User: What surface does this 66-residue minibinder cover on its target, a bacterial peptidyl-prolyl cis-trans isomerase?

Target: MVRITMENGKTIDLELDAQAAPITVENFLKLVNEGFYNGLTFHRIIPGFMIQGGCPEGTGMGGPGWHIKGEFARNGWKNPIKHERGVISMARAMDPNSAGSQFFIMHEDAPHLDGGYAAFGRVVSGMDVVDEIANTPTGFQDRPVTPVVMKTVEVIEG

Starting binder: MEELRRLLRSLRELFRRLRRRLGGNASEDFLRVYDALENYDEDDEEEVRRVYRMAEMFIMKLLVNR

A model of the two together, with the target as the first chain:
């Protein structure tokens, strides 16, 4: 299980589904165990849709220097996870194999993403923290007015 | 086709929520997709596919900046 500890001390706990998205989960855990996400932000927040983070530059343009295979139906991979409230999934560019480190957590259901993005887990605790983040004031391009910082992201004993 | 129509109705609801949040700050691209989602002919399969592709492309831009 993975715990995101926000700068204010509040936590979000994620359960990952390595059977649905084994390459994605392996990549996410590698980045978590390297401390890659520590100090990064949720840089794009759209209430009623999702919160997006995990960019090392905080701009939405960065990644870890590599890309992974897109584990979703439109890319030939059977991933049964529906993009329901609390699901975590990988951001990507036009190329279905362009995910790196950026991810989003669903604030509300978005079934139009099913089969087009590699969902790989869900929030099991701290959905109220996700809701608080989703309601933070934002400015241009849905960027939070005050940085929303993930102090640590770490594997925990479930 | 029924799955695609269901997805378009879900997208319509999302864009209505986003429209309310954006107000006067909504881009021309957003408004074009919003209007298409409000007005497409559900019985016209070519239009259903076109509008879905428009909306999908816009959503992808929301999920990743390049």
């Amino acid at each position: 299980m993975v715990r995101i500890t926000m700068e204010n001390g509040k936590t979000i706990d994620l359960e990952l589904d390595a059977q649905a998205a084994p390459i994605t989960v392996e990549n996410f855990l590698k980045l978590v165990n390297e401390g890659f996400y520590n100090g990064l932000t949720f840089h794009r927040i759209i209430p009623g849709f999702m919160i997006q983070g995990g960019c090392p530059e905080g701009t939405g343009m960065g990644g870890p220097g590599w890309h992974i295979k897109g584990e979703f139906a439109r890319n030939g991979w059977k991933n049964p996870i529906k993009h329901e409230r609390g699901v975590i999934s990988m951001a990507r560019a036009m190329d279905p194999n362009s995910a790196g480190s950026q991810f989003f957590i669903m604030h509300e259901d978005a079934p139009h993403l099913d089969g087009g993005y590699a969902a790989f887990g869900r929030v099991v605790s701290g959905m109220d923290v996700v809701d608080e983040i989703a309601n933070t004031p934002t400015g241009f391009q849905d960027r939070p007015v005050t940085p929303v910082v993930m102090k640590t992201v770490e594997v925990i004993e479930g | 086709m029924e799955e695609l129509r269901r997805l378009l109705r879900s997208l319509r609801e999302l864009f209505r929520r986003l429209r309310r949040r954006l107000g006067g700050n909504a881009s021309e691209d957003f408004l074009r997709v919003y209007d298409a989602l409000e007005n497409y002919d559900e019985d016209d399969e070519e239009e259903v596919r076109r509008v879905y592709r428009m909306a999908e492309m816009f959503i992808m831009k929301l999920l990743v900046n390049r």

Reply: It covers a largely hydrophobic pocket, lined by the target's Phe49, Met50, Phe104, Leu113 and Tyr117, and the surrounding rim. The binder's third helix reaches into the pocket, its tail lies against neighbouring loops, and its first helix crosses the rim from target Pro111 to Pro47. All structures and outcomes here are computed predictions, not measurements.

User: The starting binder is our first baseline. Its Leu11, in the first helix, rests against target His112. Would leucine 11 to tyrosine outcompete it?

Reply: No, plausibly it would lose. The candidate has no reliable predicted placement, though the larger ring may crowd the histidine.

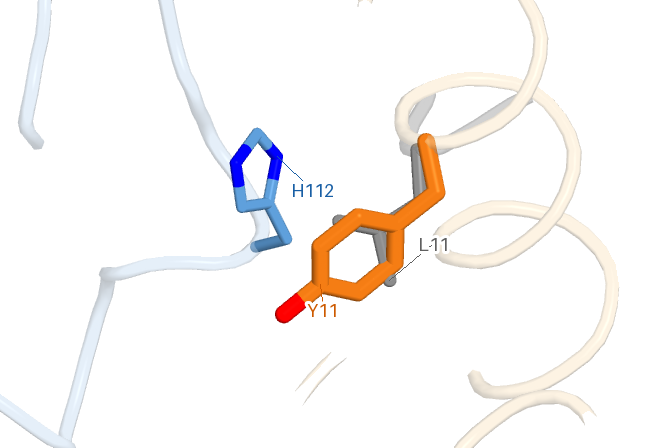
Leucine 11 to tyrosine beside target His112, with the old side chain gray, the new one orange and target residues blue. These views use one predicted model apiece and draw its polar contacts as dashes; the text goes by what most predictions agree on, which may be fewer bonds.

User: In the same helix, Ser10 touches target Pro111 and Leu14 touches target Phe49. What would serine 10 to threonine with leucine 14 to serine do to binding?

Reply: The prediction is that they weaken it. The new contacts are uncertain. Losing hydrophobic cover on Phe49 is a likely cause, but the two mutations are not separated.

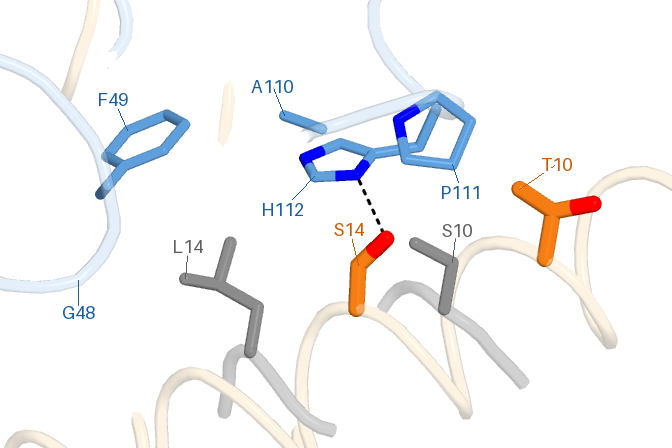
Serine 10 to threonine and leucine 14 to serine near target Phe49, Pro111 and His112.

User: Further along, Arg17 hydrogen bonds to the target's Gly48 backbone and forms a salt bridge with its Glu108. Does arginine 17 to tyrosine bind better?

Reply: No, it is predicted to bind worse. No dependable arrangement emerges, but a bulky, rigid ring may fit poorly against these target loops.

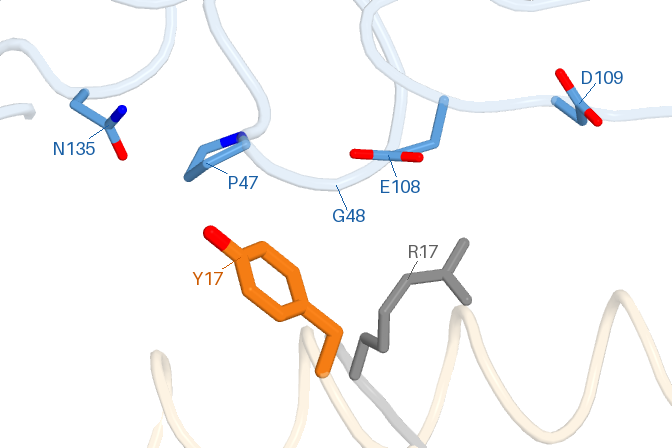
Arginine 17 to tyrosine near target Gly48 and Glu108.

User: Does replacing the same residue another way, arginine 17 to histidine, compromise recognition?

Reply: No, predicted recognition is about the same. Histidine hydrogen bonds to the target's Pro47 backbone and lies against Pro47 and Gly48, perhaps compensating for the lost salt bridge. The baseline keeps arginine.

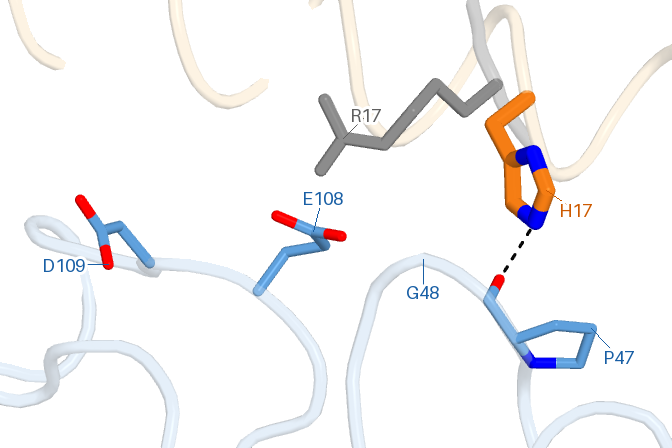
Arginine 17 to histidine near target Pro47, Gly48 and Glu108.

User: In the third helix, Met60 leans on target Met94. Would methionine 60 to leucine outcompete the baseline?

Reply: Plausibly not; they look evenly matched. Leucine may offer similar hydrophobic contact, although its placement is uncertain. Methionine stays.

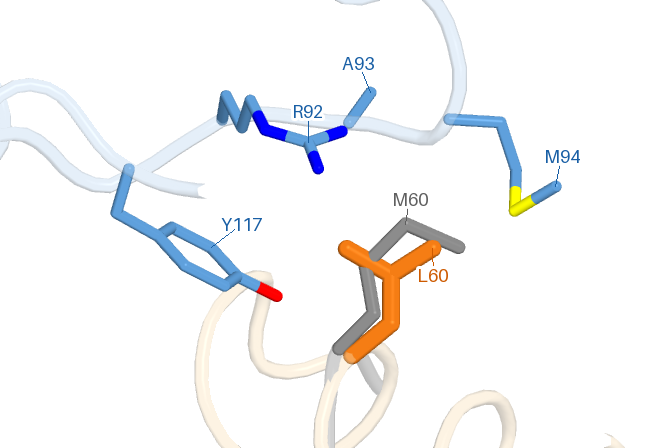
Methionine 60 to leucine near target Met94 and Tyr117.

User: The binder's Leu63 occupies the hydrophobic pocket. What do you expect from leucine 63 to histidine?

Reply: Probably no change in predicted binding. That is surprising for a more polar residue, and there is no trustworthy structure to explain it. The mutation is not adopted.

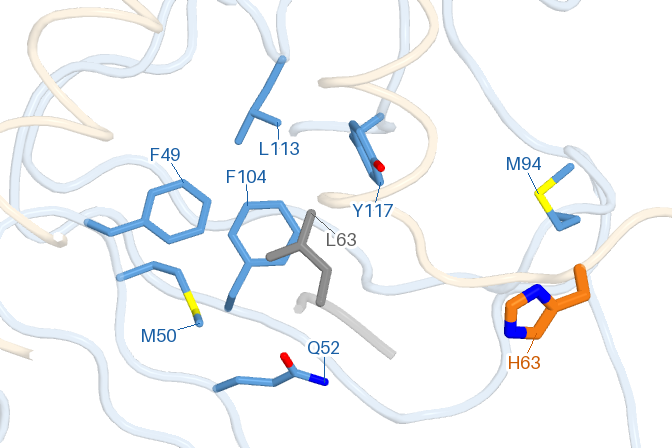
Leucine 63 to histidine, laid onto the earlier pose, among target Phe49, Phe104 and Leu113.

User: The binder's Ile59 contacts target His112, and its terminal Arg66 grazes target Met61, Ala93 and Ser98. Does binding improve with isoleucine 59 to phenylalanine, arginine 66 to phenylalanine and, in the pocket, leucine 63 to isoleucine?

Reply: No, computed binding is worse. The geometry is unresolved. A ring at 59 might crowd the rim, but no single mutation can be blamed.

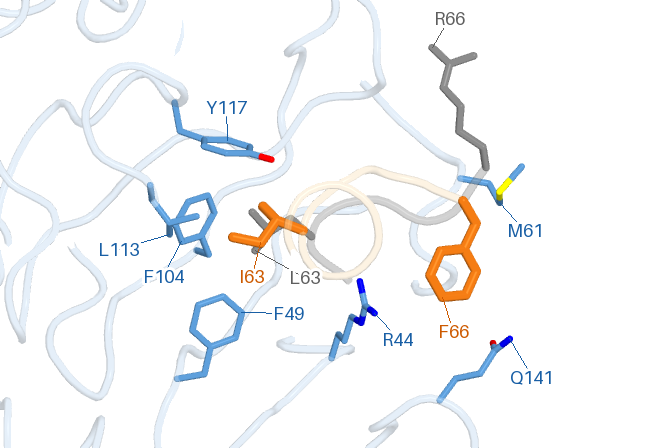
Leucine 63 to isoleucine and arginine 66 to phenylalanine, with target Phe49, Met61 and Phe104.

User: Arg21 in the first helix touches target Pro47, and Asn65 in the tail touches target Gly60. Do arginine 21 to tyrosine, asparagine 65 to glycine and leucine 63 to isoleucine compromise recognition?

Reply: No, predicted recognition improves, and this becomes the baseline. Tyr21 keeps the Pro47 contact and hydrogen bonds to target Thr138, while Ile63 meets the same pocket residues as leucine. Gly65 forms backbone hydrogen bonds with target Arg92 and Ala93, and the binder's Val64 backbone gains one to target Gln52. Glycine's flexibility may let the tail settle closer, though the gain belongs to the combination.

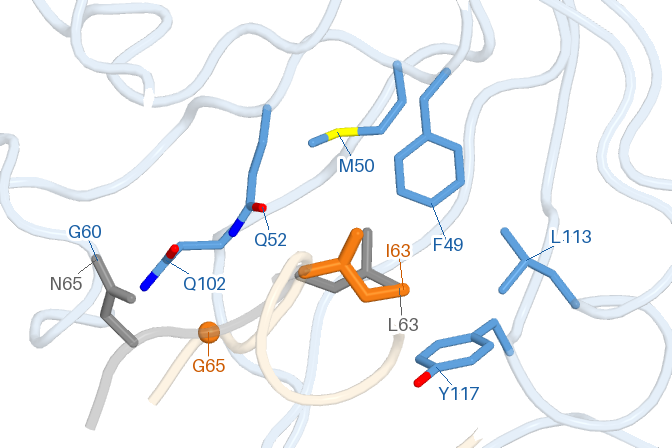
Leucine 63 to isoleucine and asparagine 65 to glycine near target Phe49, Gln52 and Gly60.

User: The binder's Arg17 still bonds to the target's Gly48 backbone. Would arginine 17 to valine outcompete this baseline?

Reply: No, it is expected to lose. Valine only brushes target Pro47 and Gly48, probably because it is short, and its side chain cannot donate a hydrogen bond.

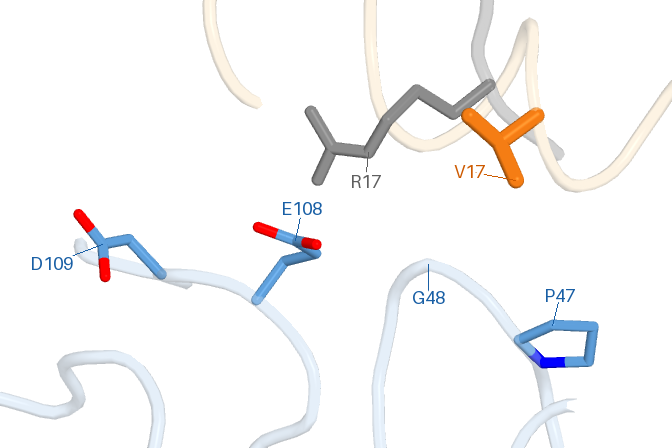
Arginine 17 to valine near target Pro47 and Gly48.

User: The binder's Ile63 now fills the pocket. What would isoleucine 63 to glutamate do?

Reply: It would greatly weaken predicted binding. No convincing placement emerges, but burying a negative charge among hydrophobic side chains is likely to be costly. Histidine, which can stay neutral, may escape that cost.

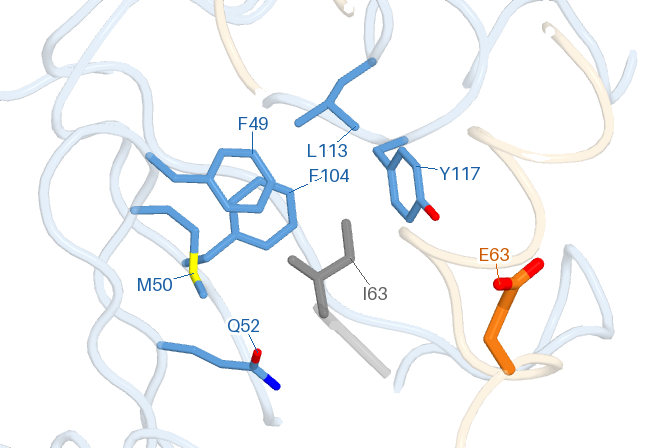
Isoleucine 63 to glutamate, laid onto the earlier pose, among target Phe49, Met50 and Phe104.

User: With binder Arg17 on target Gly48 and binder Ile59 on target His112, does arginine 17 to histidine plus isoleucine 59 to methionine bind better?

Reply: No, modelled binding is far worse, and the contacts are unclear. The earlier tolerance of histidine casts suspicion on methionine, but the baseline has changed, so either or both could be responsible.

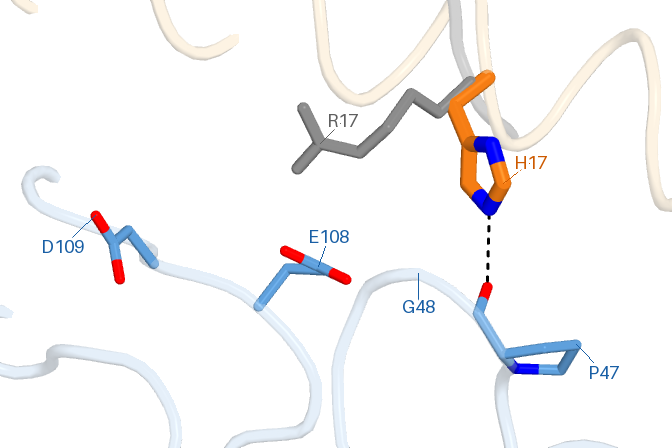
Arginine 17 to histidine near target Gly48 and Glu108.

User: In the third helix, Glu56 makes a salt bridge with target Arg74, and Met60 meets target Met94. Do glutamate 56 to aspartate and methionine 60 to tryptophan compromise recognition?

Reply: Yes, predicted recognition suffers badly. Aspartate may fall short of the arginine and tryptophan may be too bulky, but no reliable structure supports either explanation.

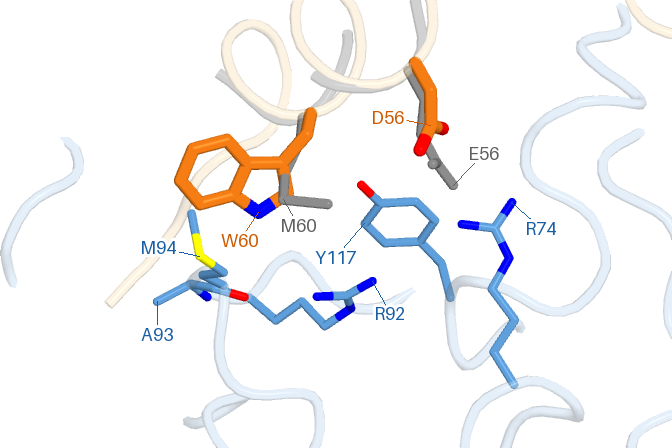
Glutamate 56 to aspartate and methionine 60 to tryptophan near target Arg74 and Met94.

User: Back in the first helix, Leu14 sits against target Phe49. Would leucine 14 to phenylalanine outcompete the baseline?

Reply: Yes, by a wide predicted margin, and it becomes the baseline. The ring touches both Phe49 and His112 of the target, suggesting that a broad aromatic face suits this patch. The helix also seems to shift: Arg17 gains a hydrogen bond to the target's Asp109 backbone, and Leu18 and Tyr21 reach target Gly48. Meanwhile, binder Leu7 and Ser10 ease off target Pro111, and Tyr21 loses its bond to target Thr138.

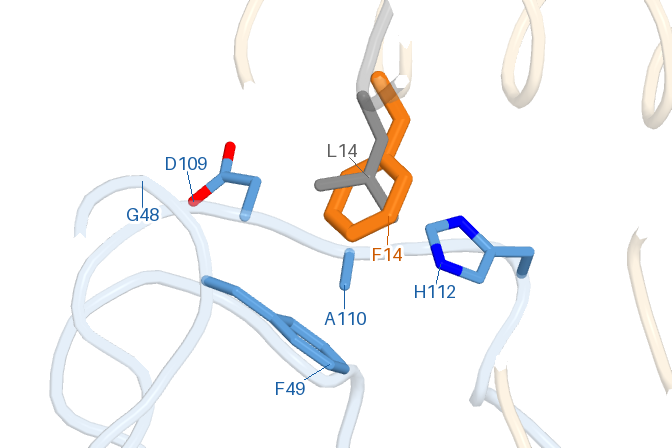
Leucine 14 to phenylalanine beside target Phe49 and His112.

User: Binder Arg17 now bonds to target Gly48 and Asp109 and pairs with Glu108. Binder Tyr21 covers target Pro47 and Gly48 and hydrogen bonds to Glu108. What do you expect from arginine 17 to glutamate, tyrosine 21 to phenylalanine and, in the pocket, isoleucine 63 to arginine?

Reply: Much weaker predicted binding. The placement is uncertain, but there are two plausible liabilities: glutamate facing the target's acidic Glu108, and arginine bringing charge into the pocket.

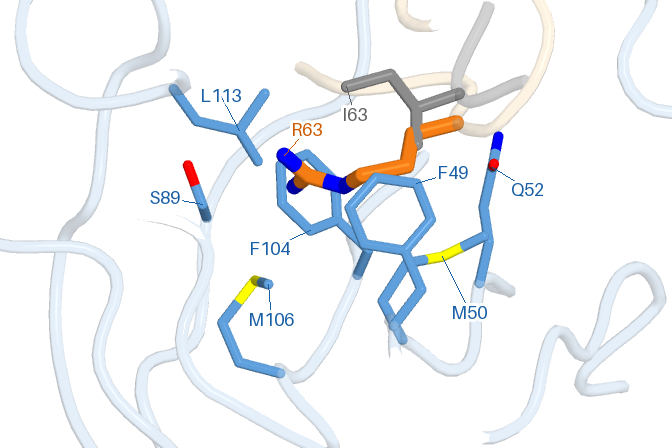
Isoleucine 63 to arginine, laid onto the earlier pose, among target Phe49, Phe104 and Leu113.

User: Binder Leu18 shares target Gly48 with binder Tyr21. Does leucine 18 to serine with tyrosine 21 to leucine bind better?

Reply: No, computed binding falls sharply. Ser18 makes no lasting contact, Leu21 only skims target Pro47 and Gly48, and binder Arg17 no longer lies against target Glu108. The smaller pair probably leaves this loop poorly covered.

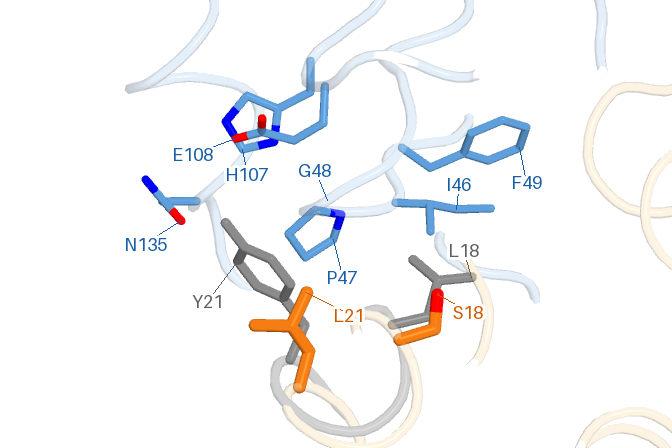
Leucine 18 to serine and tyrosine 21 to leucine near target Pro47, Gly48 and Glu108.

User: Binder Arg17 and Tyr21 both reach target Gly48 and Glu108. Do arginine 17 to asparagine and tyrosine 21 to phenylalanine compromise recognition?

Reply: Yes, severely, according to the prediction. Phe21 still contacts target Pro47, Gly48, His107 and Glu108, but Asn17 hardly reaches the surface. Packing apparently cannot replace the pair's lost polar interactions, although each residue's share is unknown.

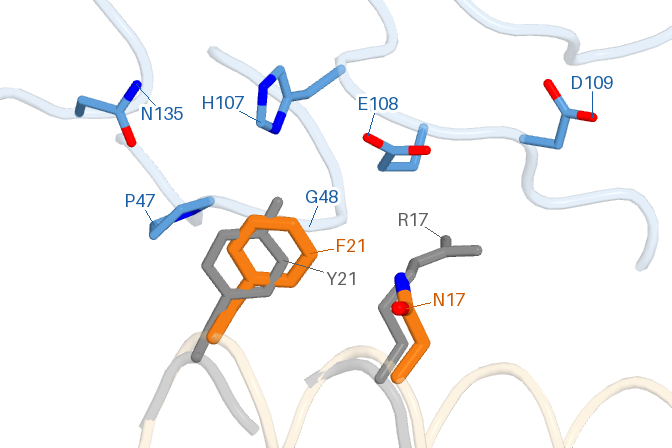
Arginine 17 to asparagine and tyrosine 21 to phenylalanine near target Gly48, His107 and Glu108.

User: In the tail, Gly65 bonds to the target's Arg92 and Ala93 backbone. Binder Arg66 rests on target Met61, and its backbone bonds to target Gly60, Gly62 and Gln102. Would glycine 65 to leucine with arginine 66 to threonine outcompete the baseline?

Reply: No, it is predicted to lose heavily. Leu65 keeps the Arg92 bond and touches Gln102, but loses the Ala93 bond. Thr66 merely grazes Met61, and binder Val64 loses its bond to target Gln52. The likely cause is this unravelling of the tail's hydrogen bonds.

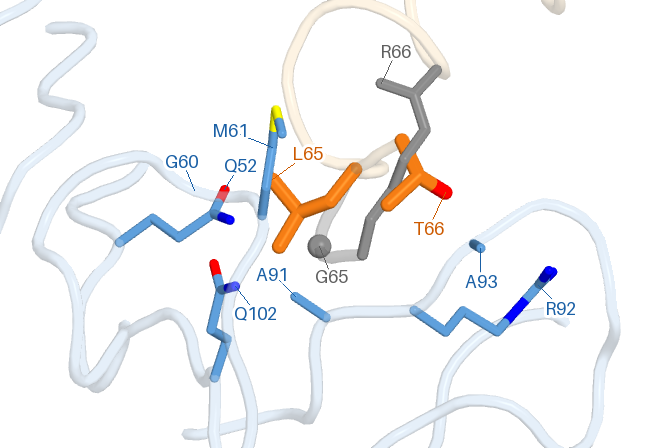
Glycine 65 to leucine and arginine 66 to threonine near target Met61, Arg92 and Gln102.

User: Binder Ser10 scarcely reaches target Pro111, and binder Ile59 contacts target His112. What would serine 10 to aspartate with isoleucine 59 to valine do?

Reply: They strengthen predicted binding, so both enter the baseline. Asp10 rests against Pro111, and Val59 keeps the His112 contact with less bulk. The pair may fit the rim more snugly, but neither earns the credit alone.

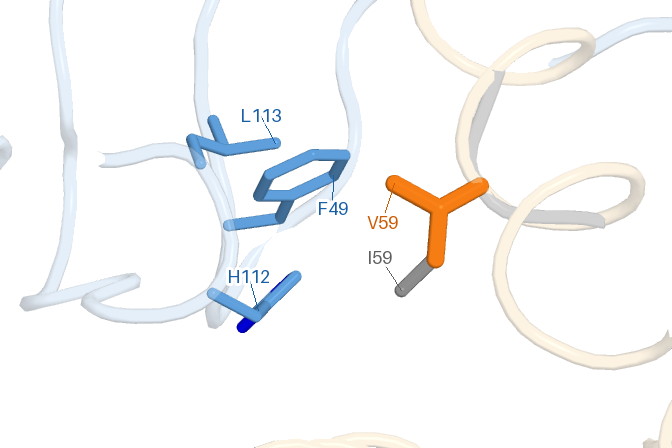
Isoleucine 59 to valine near target Phe49, His112 and Leu113.

User: The backbones of binder Lys61 and Val64 hydrogen bond to target Arg44 and Gln52, respectively. Does lysine 61 to aspartate with valine 64 to glutamine bind better?

Reply: No, it is predicted to bind worse. Asp61 makes only a glancing contact with Arg44, and Gln64 lies against target Ala93 instead of bonding to Gln52. Binder Ile63 trades target Met50 for Ala91, binder Gly65 loses its bond to target Arg92, and binder Leu18 leaves target Gly48. Side-chain changes can apparently unsettle contacts made through the backbone.

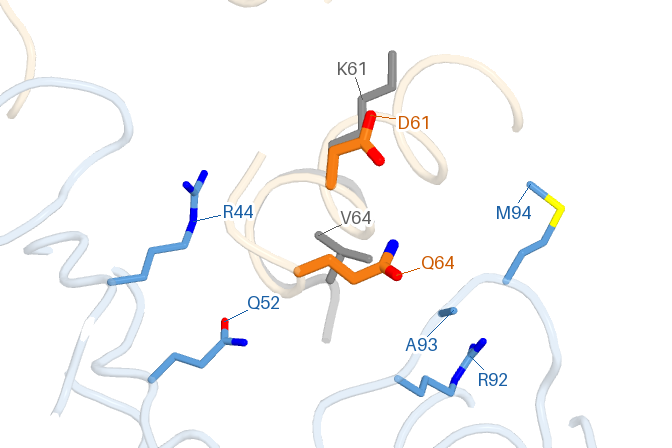
Lysine 61 to aspartate and valine 64 to glutamine near target Arg44, Gln52 and Ala93.

User: Which design comes out best, and what does this target want?

Reply: The best design is: MEELRRLLRDLREFFRRLRRYLGGNASEDFLRVYDALENYDEDDEEEVRRVYRMAEMFVMKLIVGR

It carries serine 10 to aspartate, leucine 14 to phenylalanine, arginine 21 to tyrosine, isoleucine 59 to valine, leucine 63 to isoleucine and asparagine 65 to glycine. Its interface is confidently modelled, and its predicted binding is far better than the starting binder's.

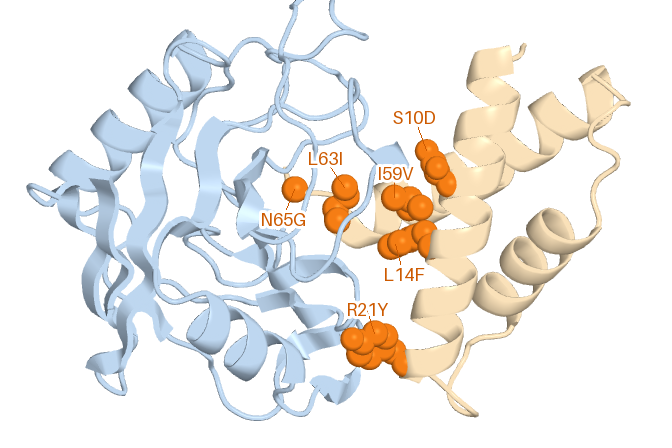
The whole final complex, with the target pale blue, the binder pale orange and side chains that differ from the start as orange spheres.

In the binder's first helix, the predictions favor an aromatic ring at 14 against target Phe49 and His112, the one gain traced to a single mutation. They also favor a hydrogen bond donor with enough reach at 17, such as arginine, with leucine at 18 and tyrosine at 21 covering the target's Pro47 and Gly48 loop.

In the third helix, they favor an uncharged residue such as isoleucine at 63 for the pocket, a moderately sized hydrophobic one at 60, and compact valine at 59 when paired with aspartate at 10. The favored tail, Val64, Gly65 and Arg66, holds the target largely through backbone hydrogen bonds.

They argue against charge at binder position 63, tyrosine at 11, and tyrosine or valine at 17. Less certainly, because those mutations come in combinations, they also discourage large rings at 59 or 60, smaller side chains at 14, 18 and 21, and changes that pull the tail's backbone away from the target.